Designing a minibinder against YwlF

The target is the bacterial putative sugar phosphate isomerase YwlF.

Target sequence: MAGKVVIGSDHGGFALKEFAIKLLKDMGYDVEDAGPEAAVSCDYPVYAAKVAQLVSDEKLGILICGTGLGMSMAANKHKGIRAAMCTNEYMAKMARAHNNANILCLGERVIGPGLAEEIIRAFMTTDFEGDRHLRRINLFDQL

Starting binder sequence: GKSRYERAKYSGRYPVSIIAVYIRTEDALKKGDMSEDEIRERIKKYAEDMEFSEKEKKMAKELAEATIKEFNQ

Here is the predicted structure of the unmutated complex.
Amino acid sequence: MAGKVVIGSDHGGFALKEFAIKLLKDMGYDVEDAGPEAAVSCDYPVYAAKVAQLVSDEKLGILICGTGLGMSMAANKHKGIRAAMCTNEYMAKMARAHNNANILCLGERVIGPGLAEEIIRAFMTTDFEGDRHLRRINLFDQL
Amino acid sequence: GKSRYERAKYSGRYPVSIIAVYIRTEDALKKGDMSEDEIRERIKKYAEDMEFSEKEKKMAKELAEATIKEFNQ
Repeated sequence: MAGKVVIGSDHGGFALKEFAIKLLKDMGYDVEDAGPEAAVSCDYPVYAAKVAQLVSDEKLGILICGTGLGMSMAANKHKGIRAAMCTNEYMAKMARAHNNANILCLGERVIGPGLAEEIIRAFMTTDFEGDRHLRRINLFDQL
Repeated sequence: GKSRYERAKYSGRYPVSIIAVYIRTEDALKKGDMSEDEIRERIKKYAEDMEFSEKEKKMAKELAEATIKEFNQ
């Protein structure tokens, strides 16, 4: 049926989160908004943790801040999370296909809405290829 | 037909913060759980939270009004 995605941001990524939610719903995804509900100053690691707890084999995550860097660093502290900060669609495709990334990180100050759409489409529609990539991922997932 | 969101998105002229004005206005109208005055106040608060300039605040107000008007047609 519909794919599932959970999305969060800090205040610096709030508008792009609103855009991404609309886009994902238009693509037919079941979207869970982990917050925040307003564009007021907040702590990005709180939302990275919320999204990380909700990600599963059936639910990908998206985290947005000003650059995407802080979100990726914070999310990657959580066991089992493979967060990828992406600035283009090729990175998003490879993060899924080769690295089995389960969280996409974006920067509202880095990309505009048109590029964000292409990155999100690539991330959400690319399957993990497995094979030799799985062995390499297993080397760091056990850390 | 094309919504104000779709026209703004495909124009390439607007930053995502302005595109979000259309999204927030349309979503509230479609849900129907807010009065039009509550929607106006929600957009005003969003613009304040985002620290819009006075020009941007005026634009957000005008765009929200246009969206409300179009929805009622």

Every structure and outcome here is a computed prediction, with no measured affinity behind it.

1. What do A20Y in helix 2 and D49P in helix 3 do to the starting binder? Result: Predicted affinity falls sharply, and no reliable pose emerges. In the starting design, the first incumbent, A20 rests against target A15, and D49 against target A39 and V40. Tyrosine may be too large for alanine's space, and proline may disrupt helix 3; either could be responsible.

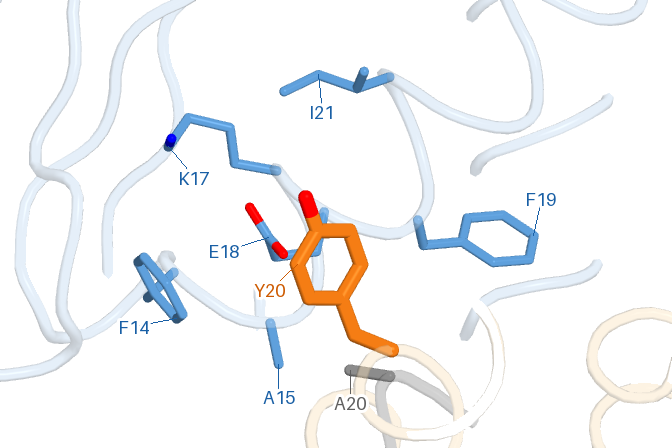
A20Y overlaid on the earlier pose near target F14, A15, E18 and F19, with the old side chain gray, the new one orange and target residues blue. These views use one predicted model apiece and draw its polar contacts as dashes; the text follows the consensus of the predictions, so the two can differ.

2. How does the binder fare with R4L in helix 1 and E54P, E56Q and A64V in helix 4? Result: It is far inferior by the score. None of these positions holds a steady target contact, before or after. Elsewhere, binder A20 leaves target A15 and binder R24 leaves target F14. Binder E26 gains a salt bridge to target K22 and binder K30 no longer sits near that like charge, yet these changes do not compensate. An indirect effect, perhaps proline distorting helix 4, is plausible.

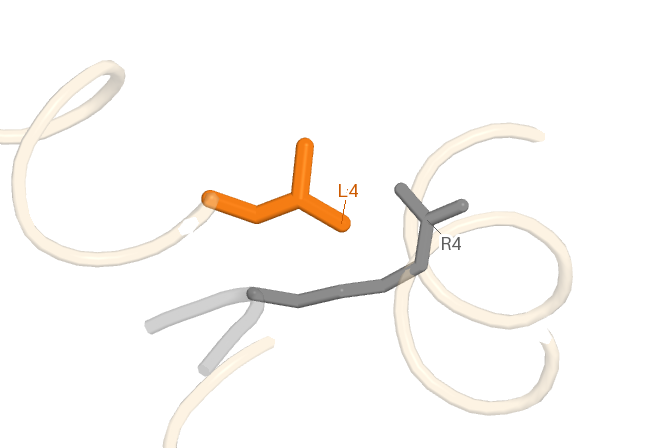
R4L, with no target residue close enough to draw.

3. What follows from Y5I in helix 1, A20D and K30Q in helix 2, and M50R in helix 3? Result: The modelled interface deteriorates severely, leaving no dependable pose. Binder Y5 had lain against target F19 and K22, A20 against target A15, and M50 against target A39. Removing K30's charge near target K22 could help, but shrinking Y5 and putting charges at two nonpolar contacts may cost much more.

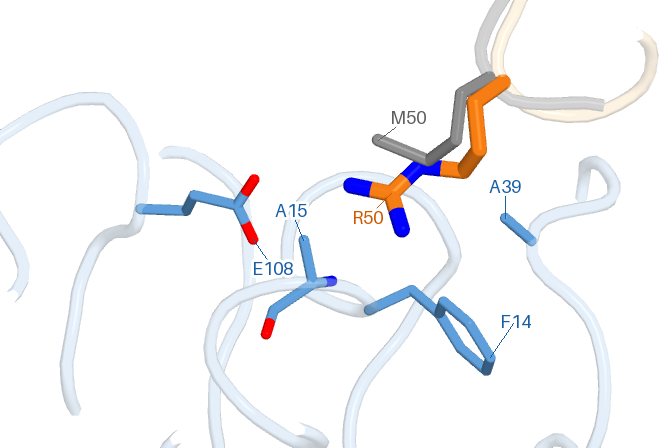
M50R overlaid on the earlier pose near target F14, A15, A39 and E108.

4. How do K9A in helix 1, Y14F in a loop, I23L in helix 2 and D49E in helix 3 compare with the incumbent? Result: The variant is much inferior by the score and cannot be placed with confidence. In the incumbent, K9 touches target F19 and pairs with target E117, Y14 grazes target P113, I23 meets target F19 and K22, and D49 meets target A39 and V40. Alanine cannot form K9's salt bridge, though the conservative edits may matter too.

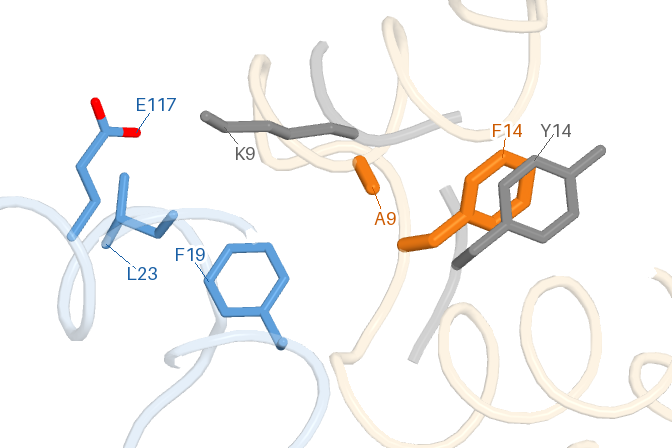
K9A and Y14F near target F19, L23 and E117.

5. What happens with R24L and D27R, both in helix 2? Result: Predicted affinity rises, and this design becomes the incumbent. Binder R24 had touched target F14 and formed a salt bridge with target E18. Now L24 lies against E18, and R27 takes over the bridge from a position that had no steady contact. Binder I23 also reaches target E18, binder E26 pairs with target K22, and binder K30's like-charge encounter disappears, although binder D49 lets go of target V40. Replacing an acid with a base near E18 plausibly helps, but the edits are not tested separately.

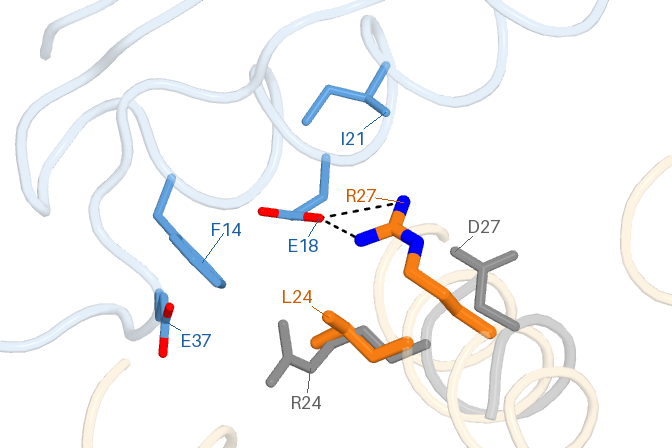
R24L and D27R near target F14, E18, I21 and E37.

6. What comes of K2L in the opening loop, R4L in helix 1 and D49N in helix 3? Result: The design is superior by the score, and all three edits carry forward. Positions 2 and 4 have no steady target contact in either form, and N49 touches target A39 as D49 did. A neutral residue may suit that spot, but the contacts do not explain the gain.

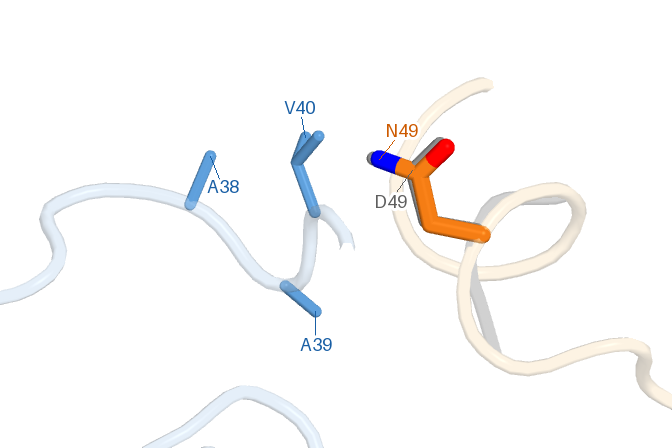
D49N near target A38, A39 and V40.

7. What is the effect of E56Q and K69E in helix 4? Result: Predicted affinity is essentially unchanged, so the incumbent stays. Neither position engages the target steadily before or after, which may be why these changes of charge are tolerated.

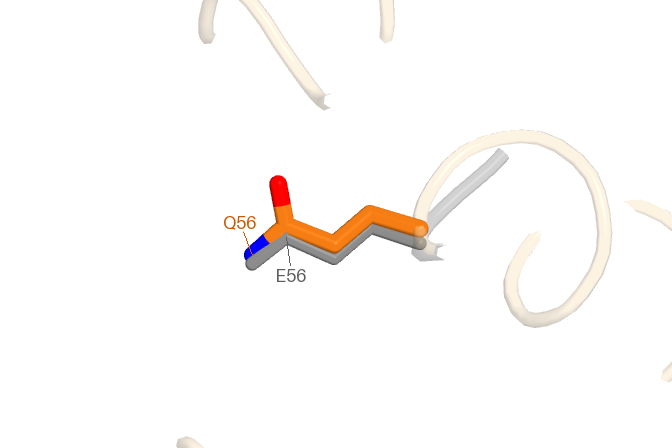
E56Q, with no target residue near enough to show.

8. Where do K9E in helix 1, E26D in helix 2, and N49S and M50L in helix 3 leave the design? Result: Predicted affinity falls steeply, with no trustworthy pose. Binder K9 had paired with target E117, which glutamate would be expected to repel. Aspartate may be too short to keep E26's bridge to target K22. Binder N49 and M50 both touched target A39, so the blame cannot be narrowed to one site.

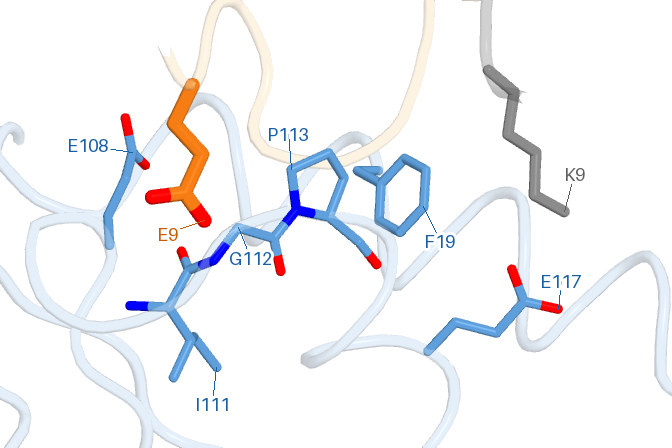
K9E overlaid on the earlier pose near target F19, P113 and E117.

9. How does the interface respond to R27P in helix 2 and Y46F in helix 3? Result: The modelled interface deteriorates greatly. Binder F46 keeps the tyrosine's contacts with target F14 and A39, but P27 loses the salt bridge to target E18. Binder L24 also parts from E18, and binder E26 from target K22. These losses cluster around position 27, suggesting that proline both removes a useful charge and disturbs the helix.

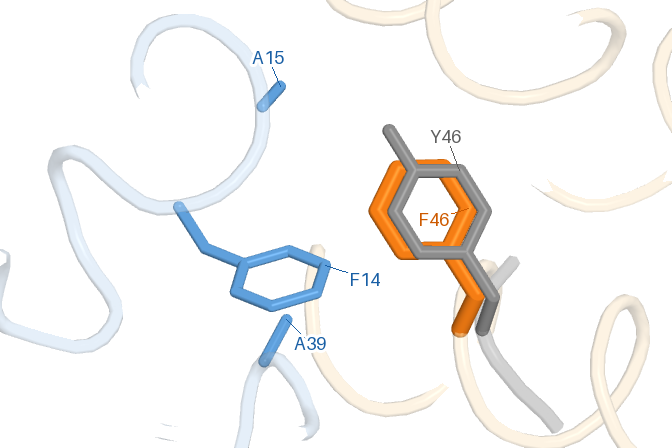
Y46F near target F14, A15 and A39.

10. What about A8L in helix 1, R42M in helix 3, and E56Q and T67A in helix 4? Result: The modelled interface improves, and the new incumbent keeps all four edits. None of these positions contacts the target steadily, before or after, and binder K9 even loses its contact with target F19. Better helix formation or packing within the binder is possible, but the contacts leave the improvement unexplained.

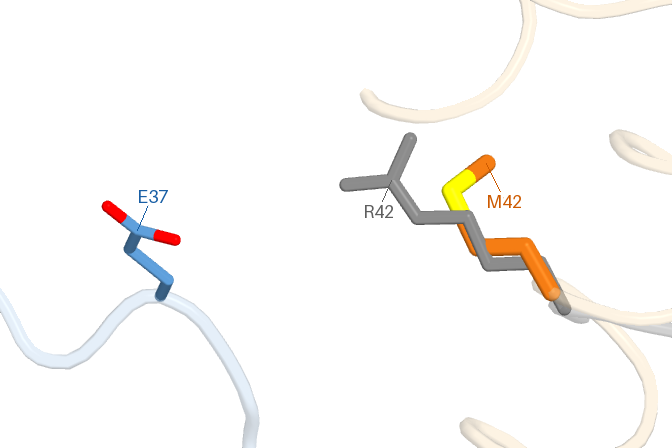
R42M near target E37.

11. What do K9A in helix 1 and V16I, I19L and E26W in helix 2 produce? Result: Predicted affinity falls a long way, and the pose becomes uncertain. Binder V16 had nestled among target A15, L16, F19, E108 and P113, with binder I19 also on P113. Even small changes of shape may fit poorly there. The variant also gives up the charges that paired binder K9 with target E117 and binder E26 with target K22.

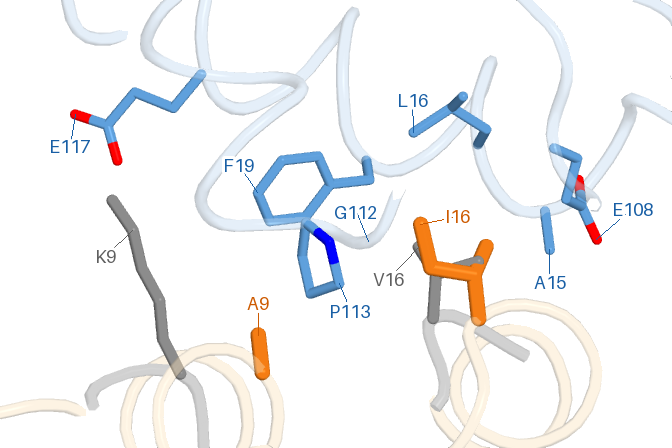
V16I and K9A near target A15, L16, F19, E108, P113 and E117.

12. How does the incumbent respond to S17A and R27D in helix 2? Result: The variant is far inferior by the score, and no convincing pose is found. Binder S17 only brushed target A15, whereas R27 paired with target E18. Restoring aspartate puts an acid near an acid, now without the original R24 to pair with E18. That is the likelier cause, though S17A is not cleared.

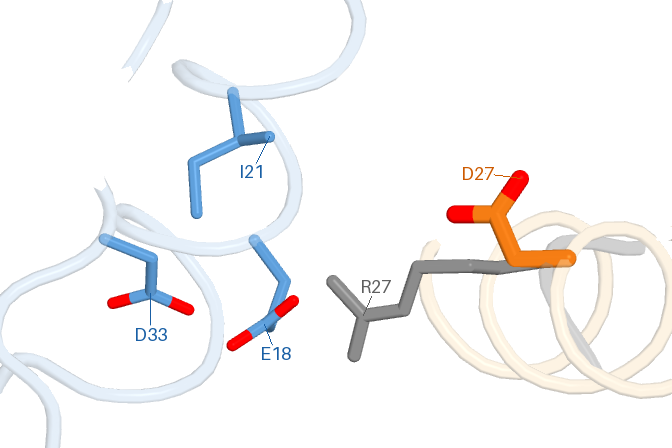
R27D overlaid on the earlier pose near target E18, I21 and D33.

13. What happens when helix 2 takes I19M, I23L, E26K and R27K? Result: The modelled interface deteriorates drastically, with no settled placement. Binder I19 had touched target P113, and I23 target E18, F19 and K22; both replacements stay hydrophobic but change shape. E26K turns the partner of target K22 into a like charge. R27K keeps a positive charge for target E18, but the other edits obscure whether lysine would suffice.

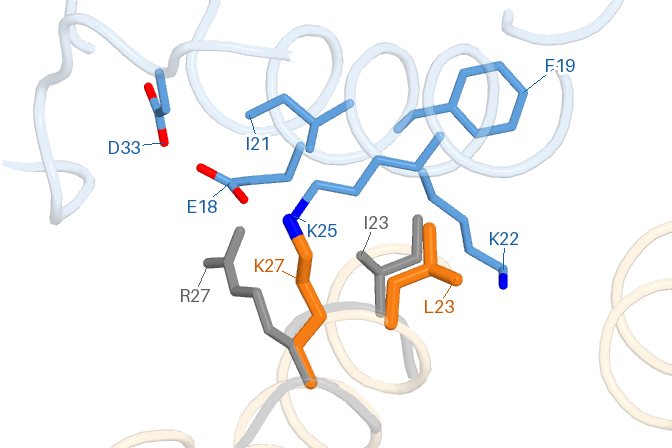
I23L and R27K overlaid on the earlier pose near target E18, F19, I21 and K22.

14. What is the outcome of K9D in helix 1, I23H and E26H in helix 2, and M50L in helix 3? Result: Predicted affinity falls heavily, and the model finds no firm pose. Aspartate would face target E117 with a like charge. The histidines replace I23's hydrophobic surface by target F19 and E26's negative charge by target K22, while leucine reshapes M50's contact with target A39. Several of these could contribute.

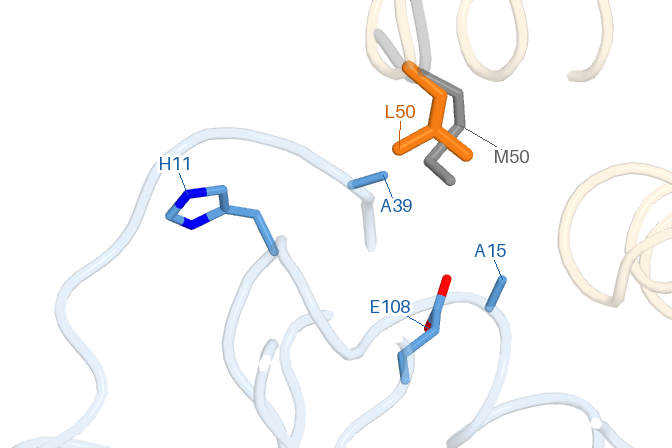
M50L overlaid on the earlier pose near target H11, A15, A39 and E108.

15. How do I23K and R27H in helix 2 fare alongside M50N in helix 3? Result: By the score the design is greatly inferior, and its placement is unreliable. Lysine brings a positive charge to where I23 met target F19 and K22. Histidine, shorter and mostly neutral, probably cannot replace R27's bridge to target E18, and asparagine offers target A39 less nonpolar surface than M50 did.

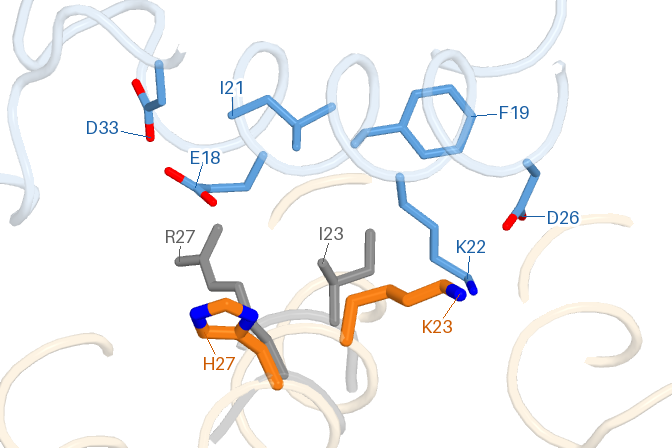
I23K and R27H overlaid on the earlier pose near target E18, F19, I21 and K22.

16. What do I19V, I23V and L24A in helix 2 do together with Y46F in helix 3? Result: The modelled interface deteriorates badly, and no pose is secure. In the incumbent, I19 meets target P113, I23 target E18, F19 and K22, L24 target F14 and E18, and Y46 target F14 and A39. Every edit trims a side chain, so together they may leave too little surface against the target.

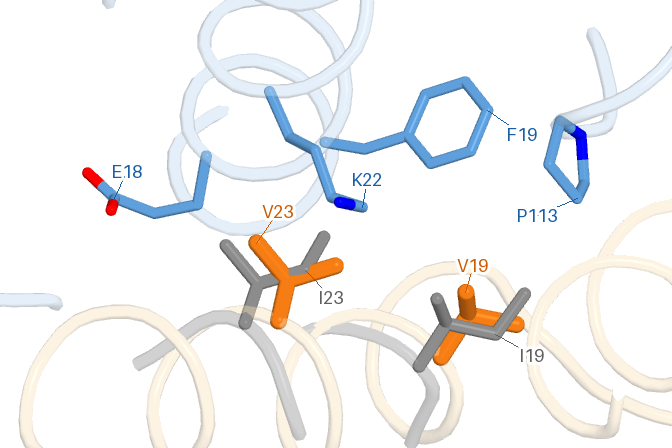
I23V and I19V near target E18, F19, K22 and P113.

The best design overall is the incumbent from step 10. It is far superior to the start by the score, has a confidently predicted interface, and carries K2L, R4L, A8L, R24L, D27R, R42M, D49N, E56Q and T67A.

Final binder sequence: GLSLYERLKYSGRYPVSIIAVYILTERALKKGDMSEDEIREMIKKYAENMEFSEKQKKMAKELAEAAIKEFNQ

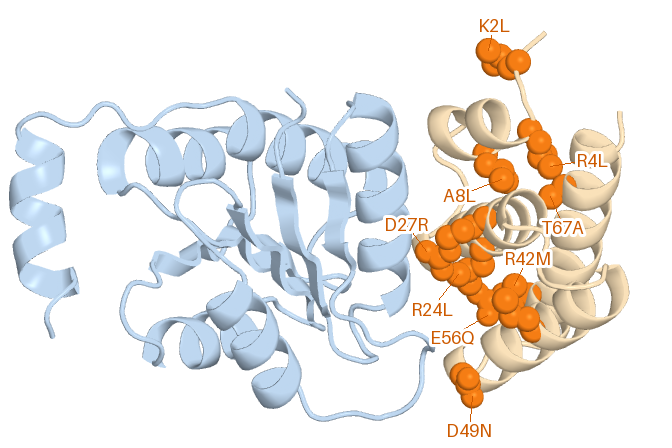
The whole final complex, with the target pale blue, the binder pale orange and side chains that differ from the start as orange spheres.

The predictions favor a binder that lays helix 2 along the target helix bearing F14, A15, E18, F19 and K22. On the binder, that means compact V16 among target A15, L16, F19, E108 and P113, small A20 against target A15, and hydrophobic I19, I23 and L24 covering target P113, F19 and F14 respectively. Binder Y5 lies against target K22, while aromatic Y46, neutral N49 and nonpolar M50 gather at target A39, with Y46 also reaching target F14.

The favored charges are complementary: binder K9 for target E117, binder E26 for target K22, and binder R27 for target E18. The predictions disfavor designs that reverse or remove these charges, put proline in the helices, add bulk or charge at binder position 20, or trim, reshape or add polarity to the hydrophobic contacts. Because the edits come in groups, these preferences are inferences rather than separately tested rules.